Minibinder substitutions against a DUF2505 domain-containing protein

The target is a DUF2505 domain-containing protein from Nocardiaceae, and the sequence used may be just one domain of it. Its site is a largely hydrophobic surface of helices, strands and loops, bordered by charged side chains.

Target sequence: MPRKFDHTVPSTLSAAQVHAALTTEGYWQARLDAIGGPKATLDEVVVQGDTPDTRTVRAAMTQAIAEEFLPSALTSIRSGDLVIRRVESWGSLDAQGSAGRFEAKVEGAPATITGTLTLRSTGSGCTMTATGAAEVKVPLIGGKIESAVIEHILALIDAEQEFTDTWAPEHT

Starting binder: MRYRIEEDEEDEEGLSPGLRRILRLLRFIQREARRIYEENGYRYAAEEQAFILLAFVLKEAARHA

Predicted structure:
């Protein structure tokens, strides 16, 4: 059974400022350069819409591990491509904020992470809420792996918002 | 609730050698991610490495499922 999570990160940026960053040229590449590792690639970014209330974005990314980062203790394990494919999308901006979706899949593994994103205006900024689930179909220990995956997903969400908070004022 | 207690206290009991190795690998990866961050001061890079290494654990688990 999938393990669910619900995580909220506050920001002093307005929802409009965060949405503008997500739809600004170079944002996804800069985010990936900062936290995606040396083998990460930005596969696709599609921005549509002429104004914030129609503007949407979809970004697709591939992340692979550089072999020099594998600890020596792992050299006895059969090598293969360690590839994660990620997609993130965001709808248009309205008075309340915006809504998005995310998905991550590990190639060749029984693991799927999916969920929704909510950017919501507050009086002093906004909040970003990720609501989703991780499912790891491994007998007996799948739940333990799911818990570990979620722990790192939450840390990644925090890091991505920290990146946005720093990047957006200088580029939008 | 019962799920949390069982997984914390007796994680390796009753597991096959393959699953036990995978669980030990998971624990190792989590520890290494913290060490890499502490040594390098690049929090984002350390967290990304932990996620990629976790993907490796999941691929190994798929081979044993």
């Amino acid at each position: 059974m999938p393990r669910k999570f619900d995580h909220t990160v506050p920001s002093t940026l307005s929802a409009a400022q965060v949405h503008a960053a997500l739809t600004t040229e170079g944002y996804w590449q800069a985010r990936l350069d900062a936290i995606g590792g040396p083998k990460a690639t930005l596969d696709e970014v599609v921005v549509q819409g002429d104004t914030p209330d129609t503007r949407t974005v979809r970004a697709a990314m591939t992340q692979a591990i550089a072999e020099e980062f594998l600890p020596s203790a792992l050299t006895s394990i059969r090598s293969g491509d360690l590839v994660i494919r990620r997609v993130e999308s965001w709808g248009s901006l309205d008075a309340q904020g915006s809504a998005g979706r995310f998905e991550a899949k590990v190639e060749g593994a029984p693991a799927t992470i999916t969920g929704t994103l909510t950017l919501r205006s507050t009086g002093s900024g906004c909040t970003m809420t990720a609501t989703g689930a991780a499912e790891v179909k491994v007998p007996l220990i799948g739940g333990k792996i799911e818990s570990a995956v979620i722990e790192h997903i939450l840390a990644l969400i925090d890091a991505e918002q920290e990146f946005t908070d720093t990047w957006a004022p200088e580029h939008t | 609730m019962r799920y949390r207690i069982e997984e914390d206290e007796e994680d390796e009991e009753g597991l096959s050698p393959g699953l036990r190795r995978i669980l030990r690998l998971l624990r190792f990866i989590q520890r290494e991610a913290r060490r890499i961050y502490e040594e390098n001061g690049y929090r984002y890079a350390a967290e990304e490495q932990a996620f990629i290494l976790l993907a490796f654990v999941l691929k190994e688990a798929a081979r044993h499922a």

The 65-residue binder meets the site mainly through its second and third helices. All structures and binding effects here are computed, and none has been measured. Each candidate is built from the working design, the best so far, and compared with it. Residues belong to the binder unless marked as the target's.

We begin with I29->V + E48->N + I52->F. I29 has no steady contact, E48 rests on target G36, and I52 touches target A64 and I65. The predicted outcome is a gain of affinity, and this becomes the working design. N48 lies against target G37, while F52 keeps the old contacts and adds target Q63, L82 and I84. The larger ring probably fills this hydrophobic patch better, though no substitution is tested alone.

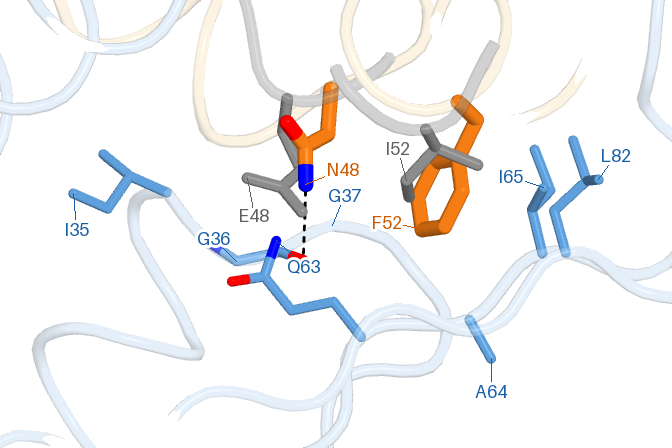
I52->F and E48->N near target G37, Q63, I65 and L82, with old side chains gray, new ones orange and target residues blue. In every panel, a dashed line is a polar contact in that particular model; the discussion ignores those that don't recur across predictions.

Next comes L15->Y + Q49->S + F56->L + E60->K. L15 touches target L140 and I141, Q49 has no steady partner, F56 sits among target L70, L74, S79 and L82, and E60 meets target I77. Predicted affinity worsens. The variant cannot be placed reliably, so its contacts are unknown, but leucine may cover the patch around position 56 less well than a ring.

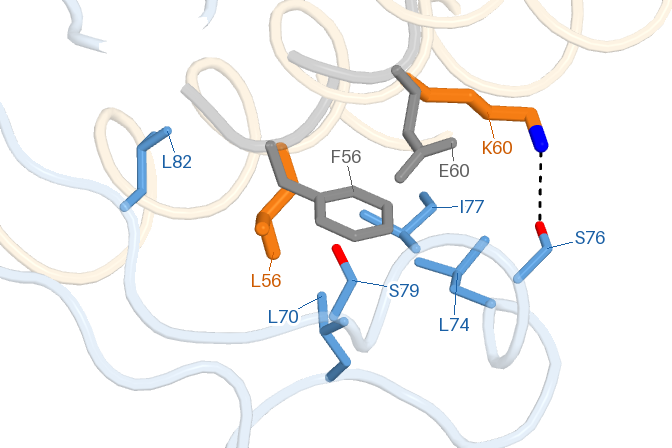
F56->L and E60->K with target L70, L74, I77 and L82.

L26->F + F52->V + F56->Y + A61->L changes both of those phenylalanines, along with L26, which lies along target K144, I145 and A148, and A61, beside target V138. With these introduced, we expect looser binding. No dependable pose emerges. Valine plausibly gives up the reach of F52, and the bulkier replacements could crowd their neighbors.

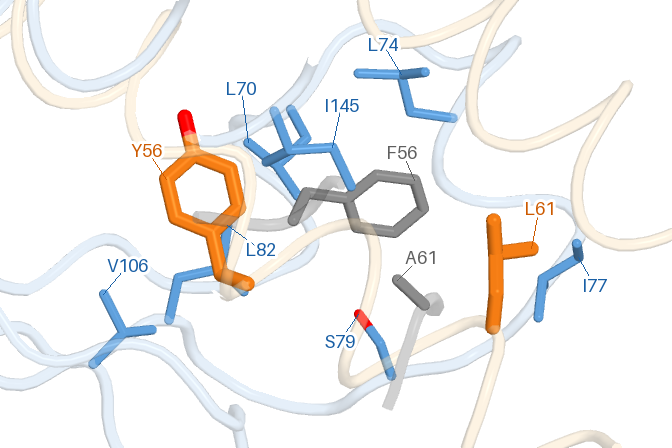
F56->Y and A61->L, overlaid on the earlier design's pose, with target L70, L74, L82 and I145.

In L15->V + Q30->L + F56->A, the outgoing residues touch target L140 and I141, target A148, and the patch around target L74, respectively. Modelled engagement likely fades. The binding geometry is uncertain, although removing the F56 ring would be expected to leave a hydrophobic gap.

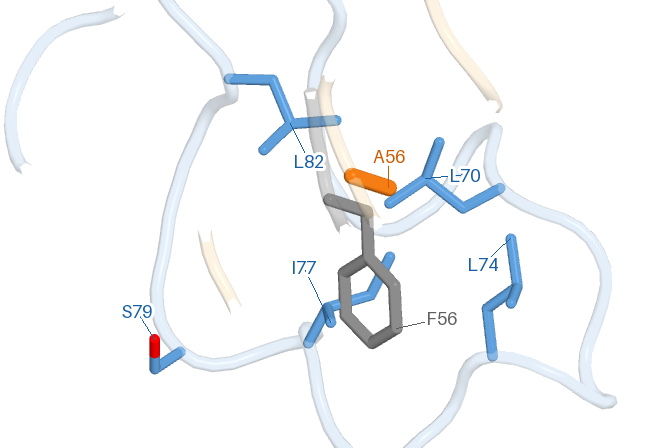
F56->A with target L70, L74, I77 and L82.

L25->G + Y37->W + E60->D replaces the residues touching target L74 (L25) and I77 (E60), plus a tyrosine without a steady partner. Predicted recognition is poorer, with no trustworthy placement. Glycine removes a hydrophobic side chain and may also loosen the second helix.

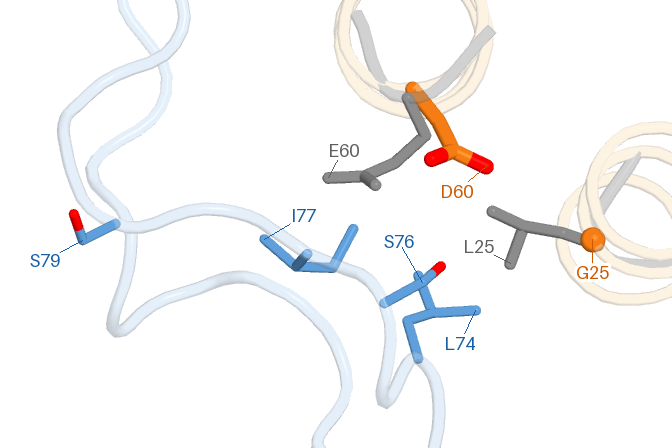
E60->D and L25->G with target L74, S76, I77 and S79.

In R34->M + Y37->F + L54->A + A55->L, R34 gives a salt bridge to target E151 and Y37 has no steady contact. L54 touches target A148 and V149, and A55 touches target I84 and V106. The prediction is a large loss of affinity. The pose is unresolved, but losing a charge pair and the L54 side chain together is a plausible cause.

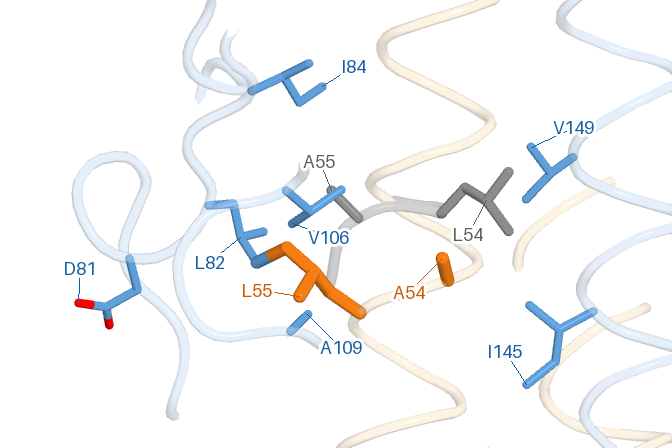
A55->L and L54->A with target I84, V106, I145 and V149.

L25->A + Y37->P + F56->Y again alters the two residues contacting target L74, and the unpartnered Y37. Computed affinity declines, and the model settles on no clear arrangement. Proline may disrupt the second helix, and the hydroxyl of Y56 may suit its leucine-rich surroundings poorly.

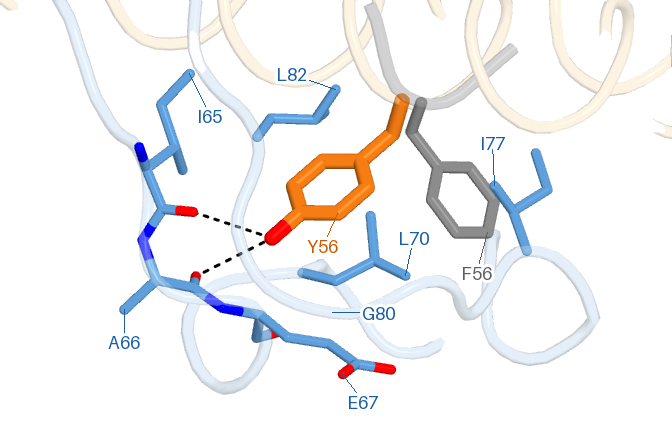
F56->Y with target I65, L70, I77 and L82.

L15->A + Y42->T + A55->G shrinks L15, on target L140 and I141; Y42, on target I35, A159 and E162; and A55, on target I84 and V106. We expect weaker binding. The pose shifts, A15 and T42 hold no steady contacts, and G55 only grazes target L82 and V106. Y44 takes over target I35 and A159, apparently without making up for the lost hydrophobic surface.

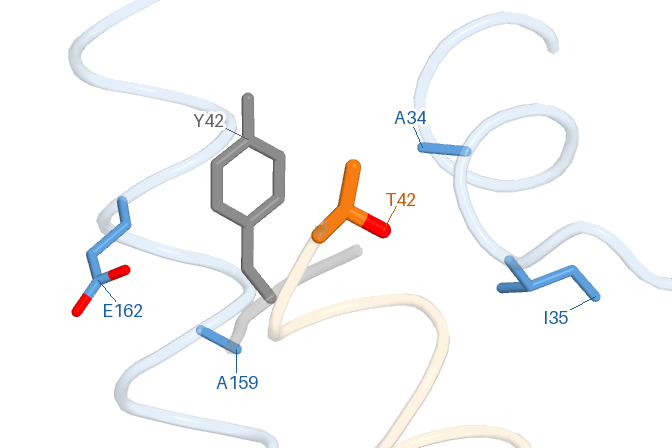
Y42->T with target A34, I35, A159 and E162.

In A45->V + L53->W + R63->K, A45 starts against target I35, L53 against target P71 and L74, and R63 hydrogen-bonded to the backbone of target R78. Predicted engagement stays about steady, and the working design is unchanged. V45 meets target F69, and W53 lies along target F69, L70 and P71, hydrogen-bonding to the F69 backbone. K63 loses the arginine's bond, so gains and losses may cancel.

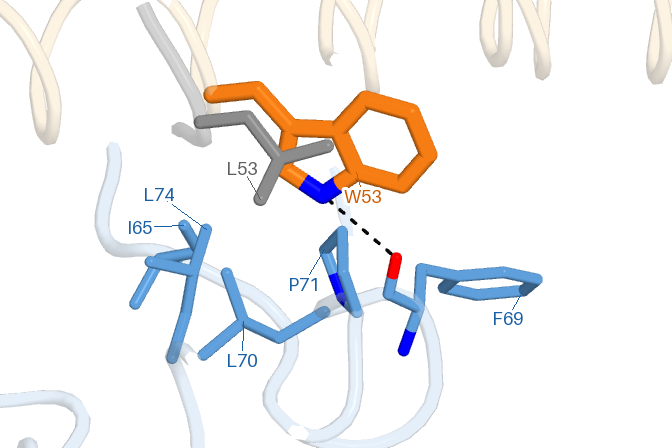
L53->W with target F69, L70, P71 and L74.

E47->L + Q49->R + F51->I replaces two polar residues lacking steady contacts and F51, which rests on target H152. Predicted recognition is far better, and all three are carried forward. L47 covers target A155 and L156, I51 also reaches target L156, and R49 stays unpartnered. Q30 gains a hydrogen bond to target H152. Aliphatic side chains probably suit this nonpolar helix face, especially in place of a charge, though their separate shares are unknown.

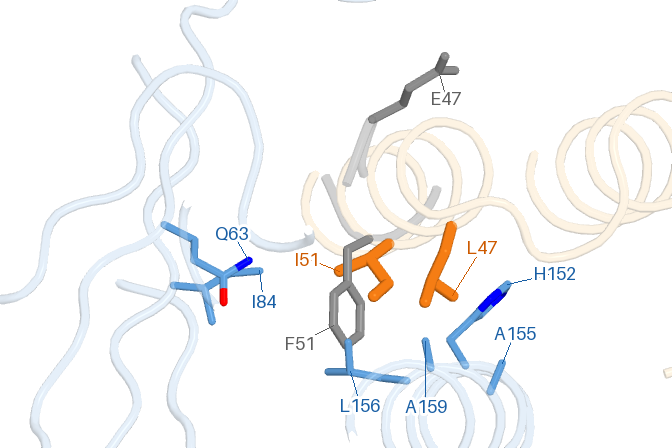
F51->I and E47->L with target H152, A155, L156 and A159.

L15->M + L47->I + A55->L exchanges nonpolar residues touching target L140 and I141, target A155 and L156, and target V106, respectively. The predicted outcome is essentially no change in affinity, so none is kept. M15 and I47 retain those partners, and L55 adds target L82 and I84. Leucine can evidently fit at 55, which suggests that its earlier companions caused that large loss.

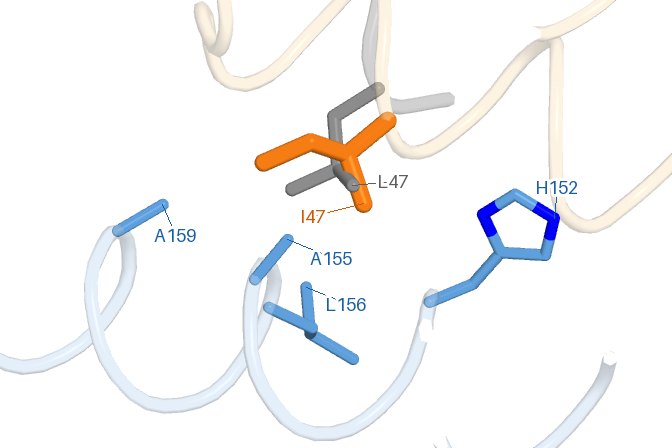
L47->I with target H152, A155, L156 and A159.

In R34->E + N48->Q + F52->L + A62->V, R34 pairs with target E151 and N48 hydrogen-bonds to the backbone of target I35 and G36. F52 spans its patch around target I65, and A62 skims target G108 to P110. Modelled affinity worsens sharply. The salt bridge and hydrogen bonds disappear and L52 keeps only target I65, while V62 settles against target A109 and P110. Polar and hydrophobic losses probably add up.

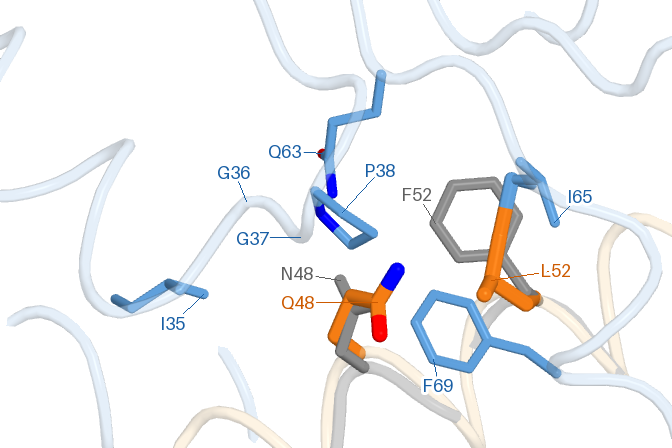
F52->L and N48->Q with target I35, G36, Q63 and I65.

M1->Y + Q30->R + Y44->F involves the unpartnered M1 and two hydrogen-bonding residues. Q30 bonds to target E151 and H152, and Y44 to the backbone of target F163 while touching target A34, I35 and A159. We expect looser binding. Y1 finds no partner, R30 forms a salt bridge with target E151, and F44 spreads its contacts. The original hydrogen bonds are gone, however, and may matter more than these additions.

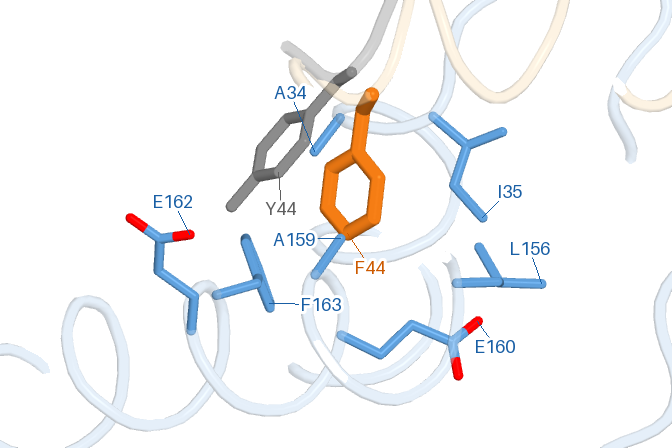
Y44->F with target I35, A159, E160 and F163.

For A50->S + F52->A + L53->R, A50 brushes target H152, F52 occupies its usual patch, and L53 touches target P71. Predicted engagement likely fades. S50 hydrogen-bonds to target H152, but Q30 and Y37 stop doing so. A52 reaches only target I65, and R53 hardly meets target F69 to P71. Lost hydrophobic coverage is the likeliest explanation.

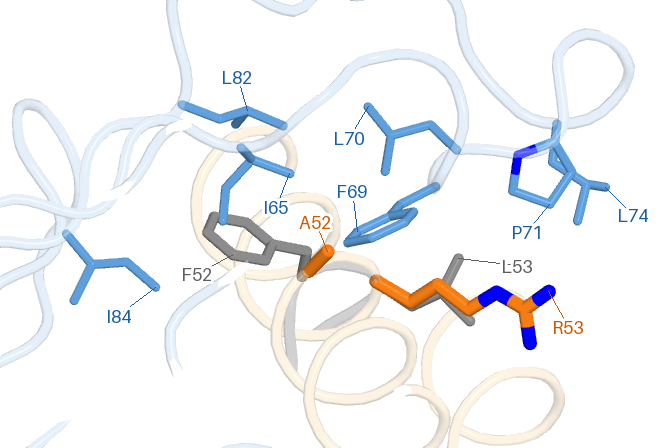
F52->A and L53->R with target I65, P71, L82 and I84.

Q30->L + Y44->R + L47->Y + F56->Y replaces the hydrogen-bonding Q30 and Y44, L47 on target A155 and L156, and F56 on target L70, L74 and L82. Predicted recognition is much poorer. Without a reliable pose we can only suggest that polar groups at 44, 47 and 56 fit badly against nonpolar partners.

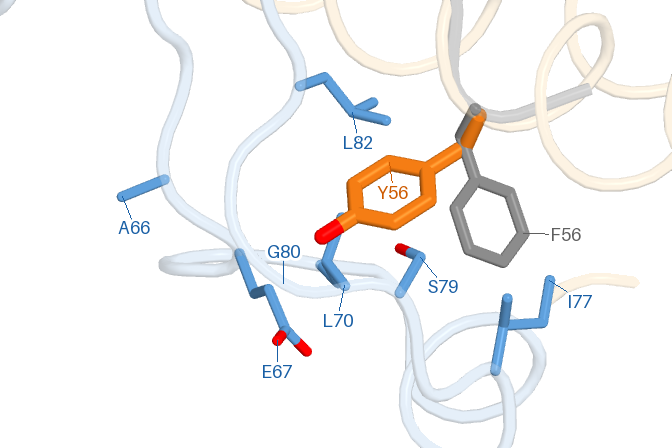
F56->Y with target L70, I77, S79 and L82.

In L19->I + A55->Q + F56->Y + A65->V, L19 touches target P139 and I141, A55 target V106, F56 its leucine cluster, and A65 target P110. The computed outcome is a large loss of affinity. I19 keeps only target I141, Q55 moves to target I84, and V65 grazes target K137. Y56 hydrogen-bonds to the backbone of target L74 but leaves target L70, and F52 loses target I84. Polar groups may be unsettling the hydrophobic center.

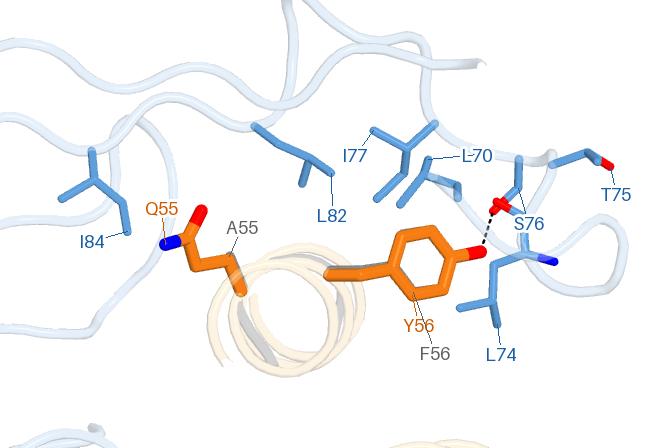
F56->Y and A55->Q with target L70, L74, L82 and I84.

L19->Q + Q30->L + L58->A replaces L19 on target P139 and I141, Q30 with its bonds to target E151 and H152, and L58 among target A111, V136 and I145. Predicted affinity drops steeply. Q19 has no steady contact, L30 and A58 make only glancing ones, and D11 loses its salt bridge to target K144. Emptying the space L58 fills is a likely contributor.

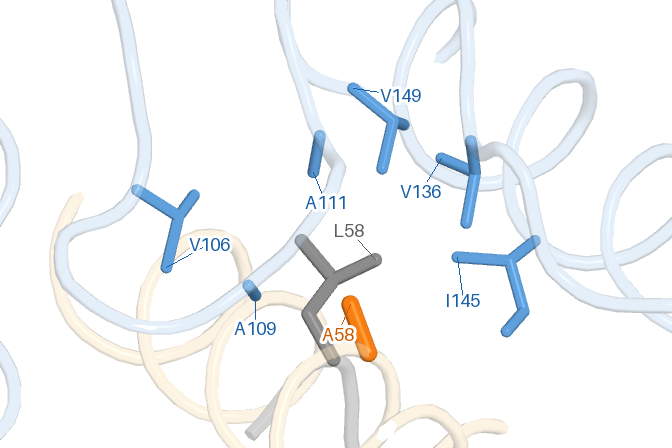
L58->A with target V106, A111, V136 and I145.

M1->H + A62->W + H64->F alters the binder's ends. M1 is unpartnered, A62 skims target G108 to P110, and H64 skims target V138 and P139. We expect about the same binding, and the working design stands. W62 rests on target A109 and P110, F64 remains marginal, and H1 finds no partner. Extra bulk at this rim seems to add little.

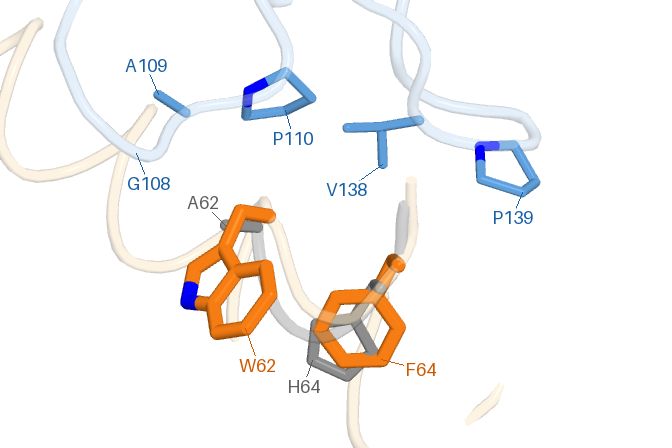
A62->W and H64->F with target A109, P110, V138 and P139.

In Y3->F + L19->Q + R43->S + A50->G, Y3 and R43 lack steady contacts, L19 touches target P139 and I141, and A50 brushes target H152. Predicted engagement likely intensifies, and this becomes the working design. F3 lies against target E151, H152 and A155, displacing the Q30 contacts, while R4 bonds through its backbone to target E151 and E6 pairs with target K144. Q19 keeps target I141 and hydrogen-bonds to the backbone of target P139; S43 and G50 contribute little directly. The newly engaged N-terminus may explain the gain. Q19 also appeared in a much weaker candidate, so its value probably depends on context.

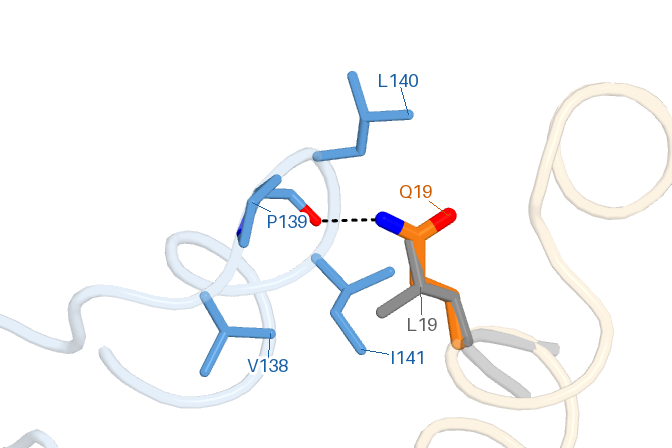
L19->Q with target V138, P139, L140 and I141.

This last candidate is the best overall, with a confidently modelled interface and far better predicted binding than the start. It carries Y3->F + L19->Q + I29->V + R43->S + E47->L + E48->N + Q49->R + A50->G + F51->I + I52->F.

Final binder: MRFRIEEDEEDEEGLSPGQRRILRLLRFVQREARRIYEENGYSYAALNRGIFLLAFVLKEAARHA

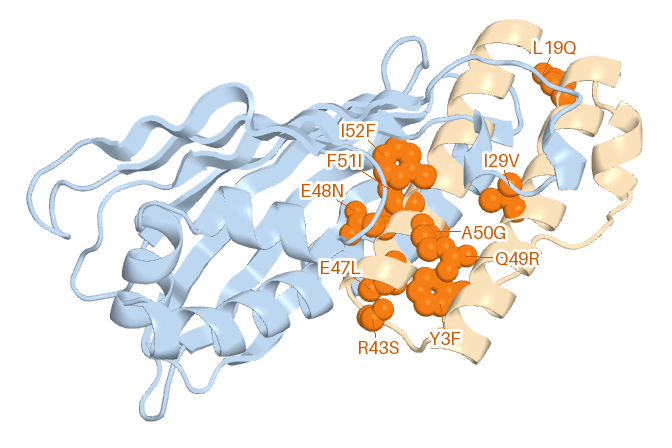
The final complex, with the target pale blue, the binder pale orange and side chains that differ from the start as orange spheres.

The predictions favor a hydrophobic third helix, with the caveat that every substitution was tested in a group. They favor phenylalanine at 52 against target I65, L82 and I84, and at 56 against target L70, L74 and L82. They also favor leucine at 54 and 58, facing target V149 and V136, leucine or isoleucine at 47 on target A155 and L156, and isoleucine at 51. Position 55 accepts alanine or leucine, 53 leucine or tryptophan, and 15 leucine or methionine.

Around that core, the favored design has F3 beside target H152, acidic residues near target K144, and hydrogen bonds from Q19, Y37, Y44 and N48. The predictions argue against shrinking the core side chains, putting tyrosine at 56, introducing glutamine at 55 or arginine at 53, and removing the positive charge at 34.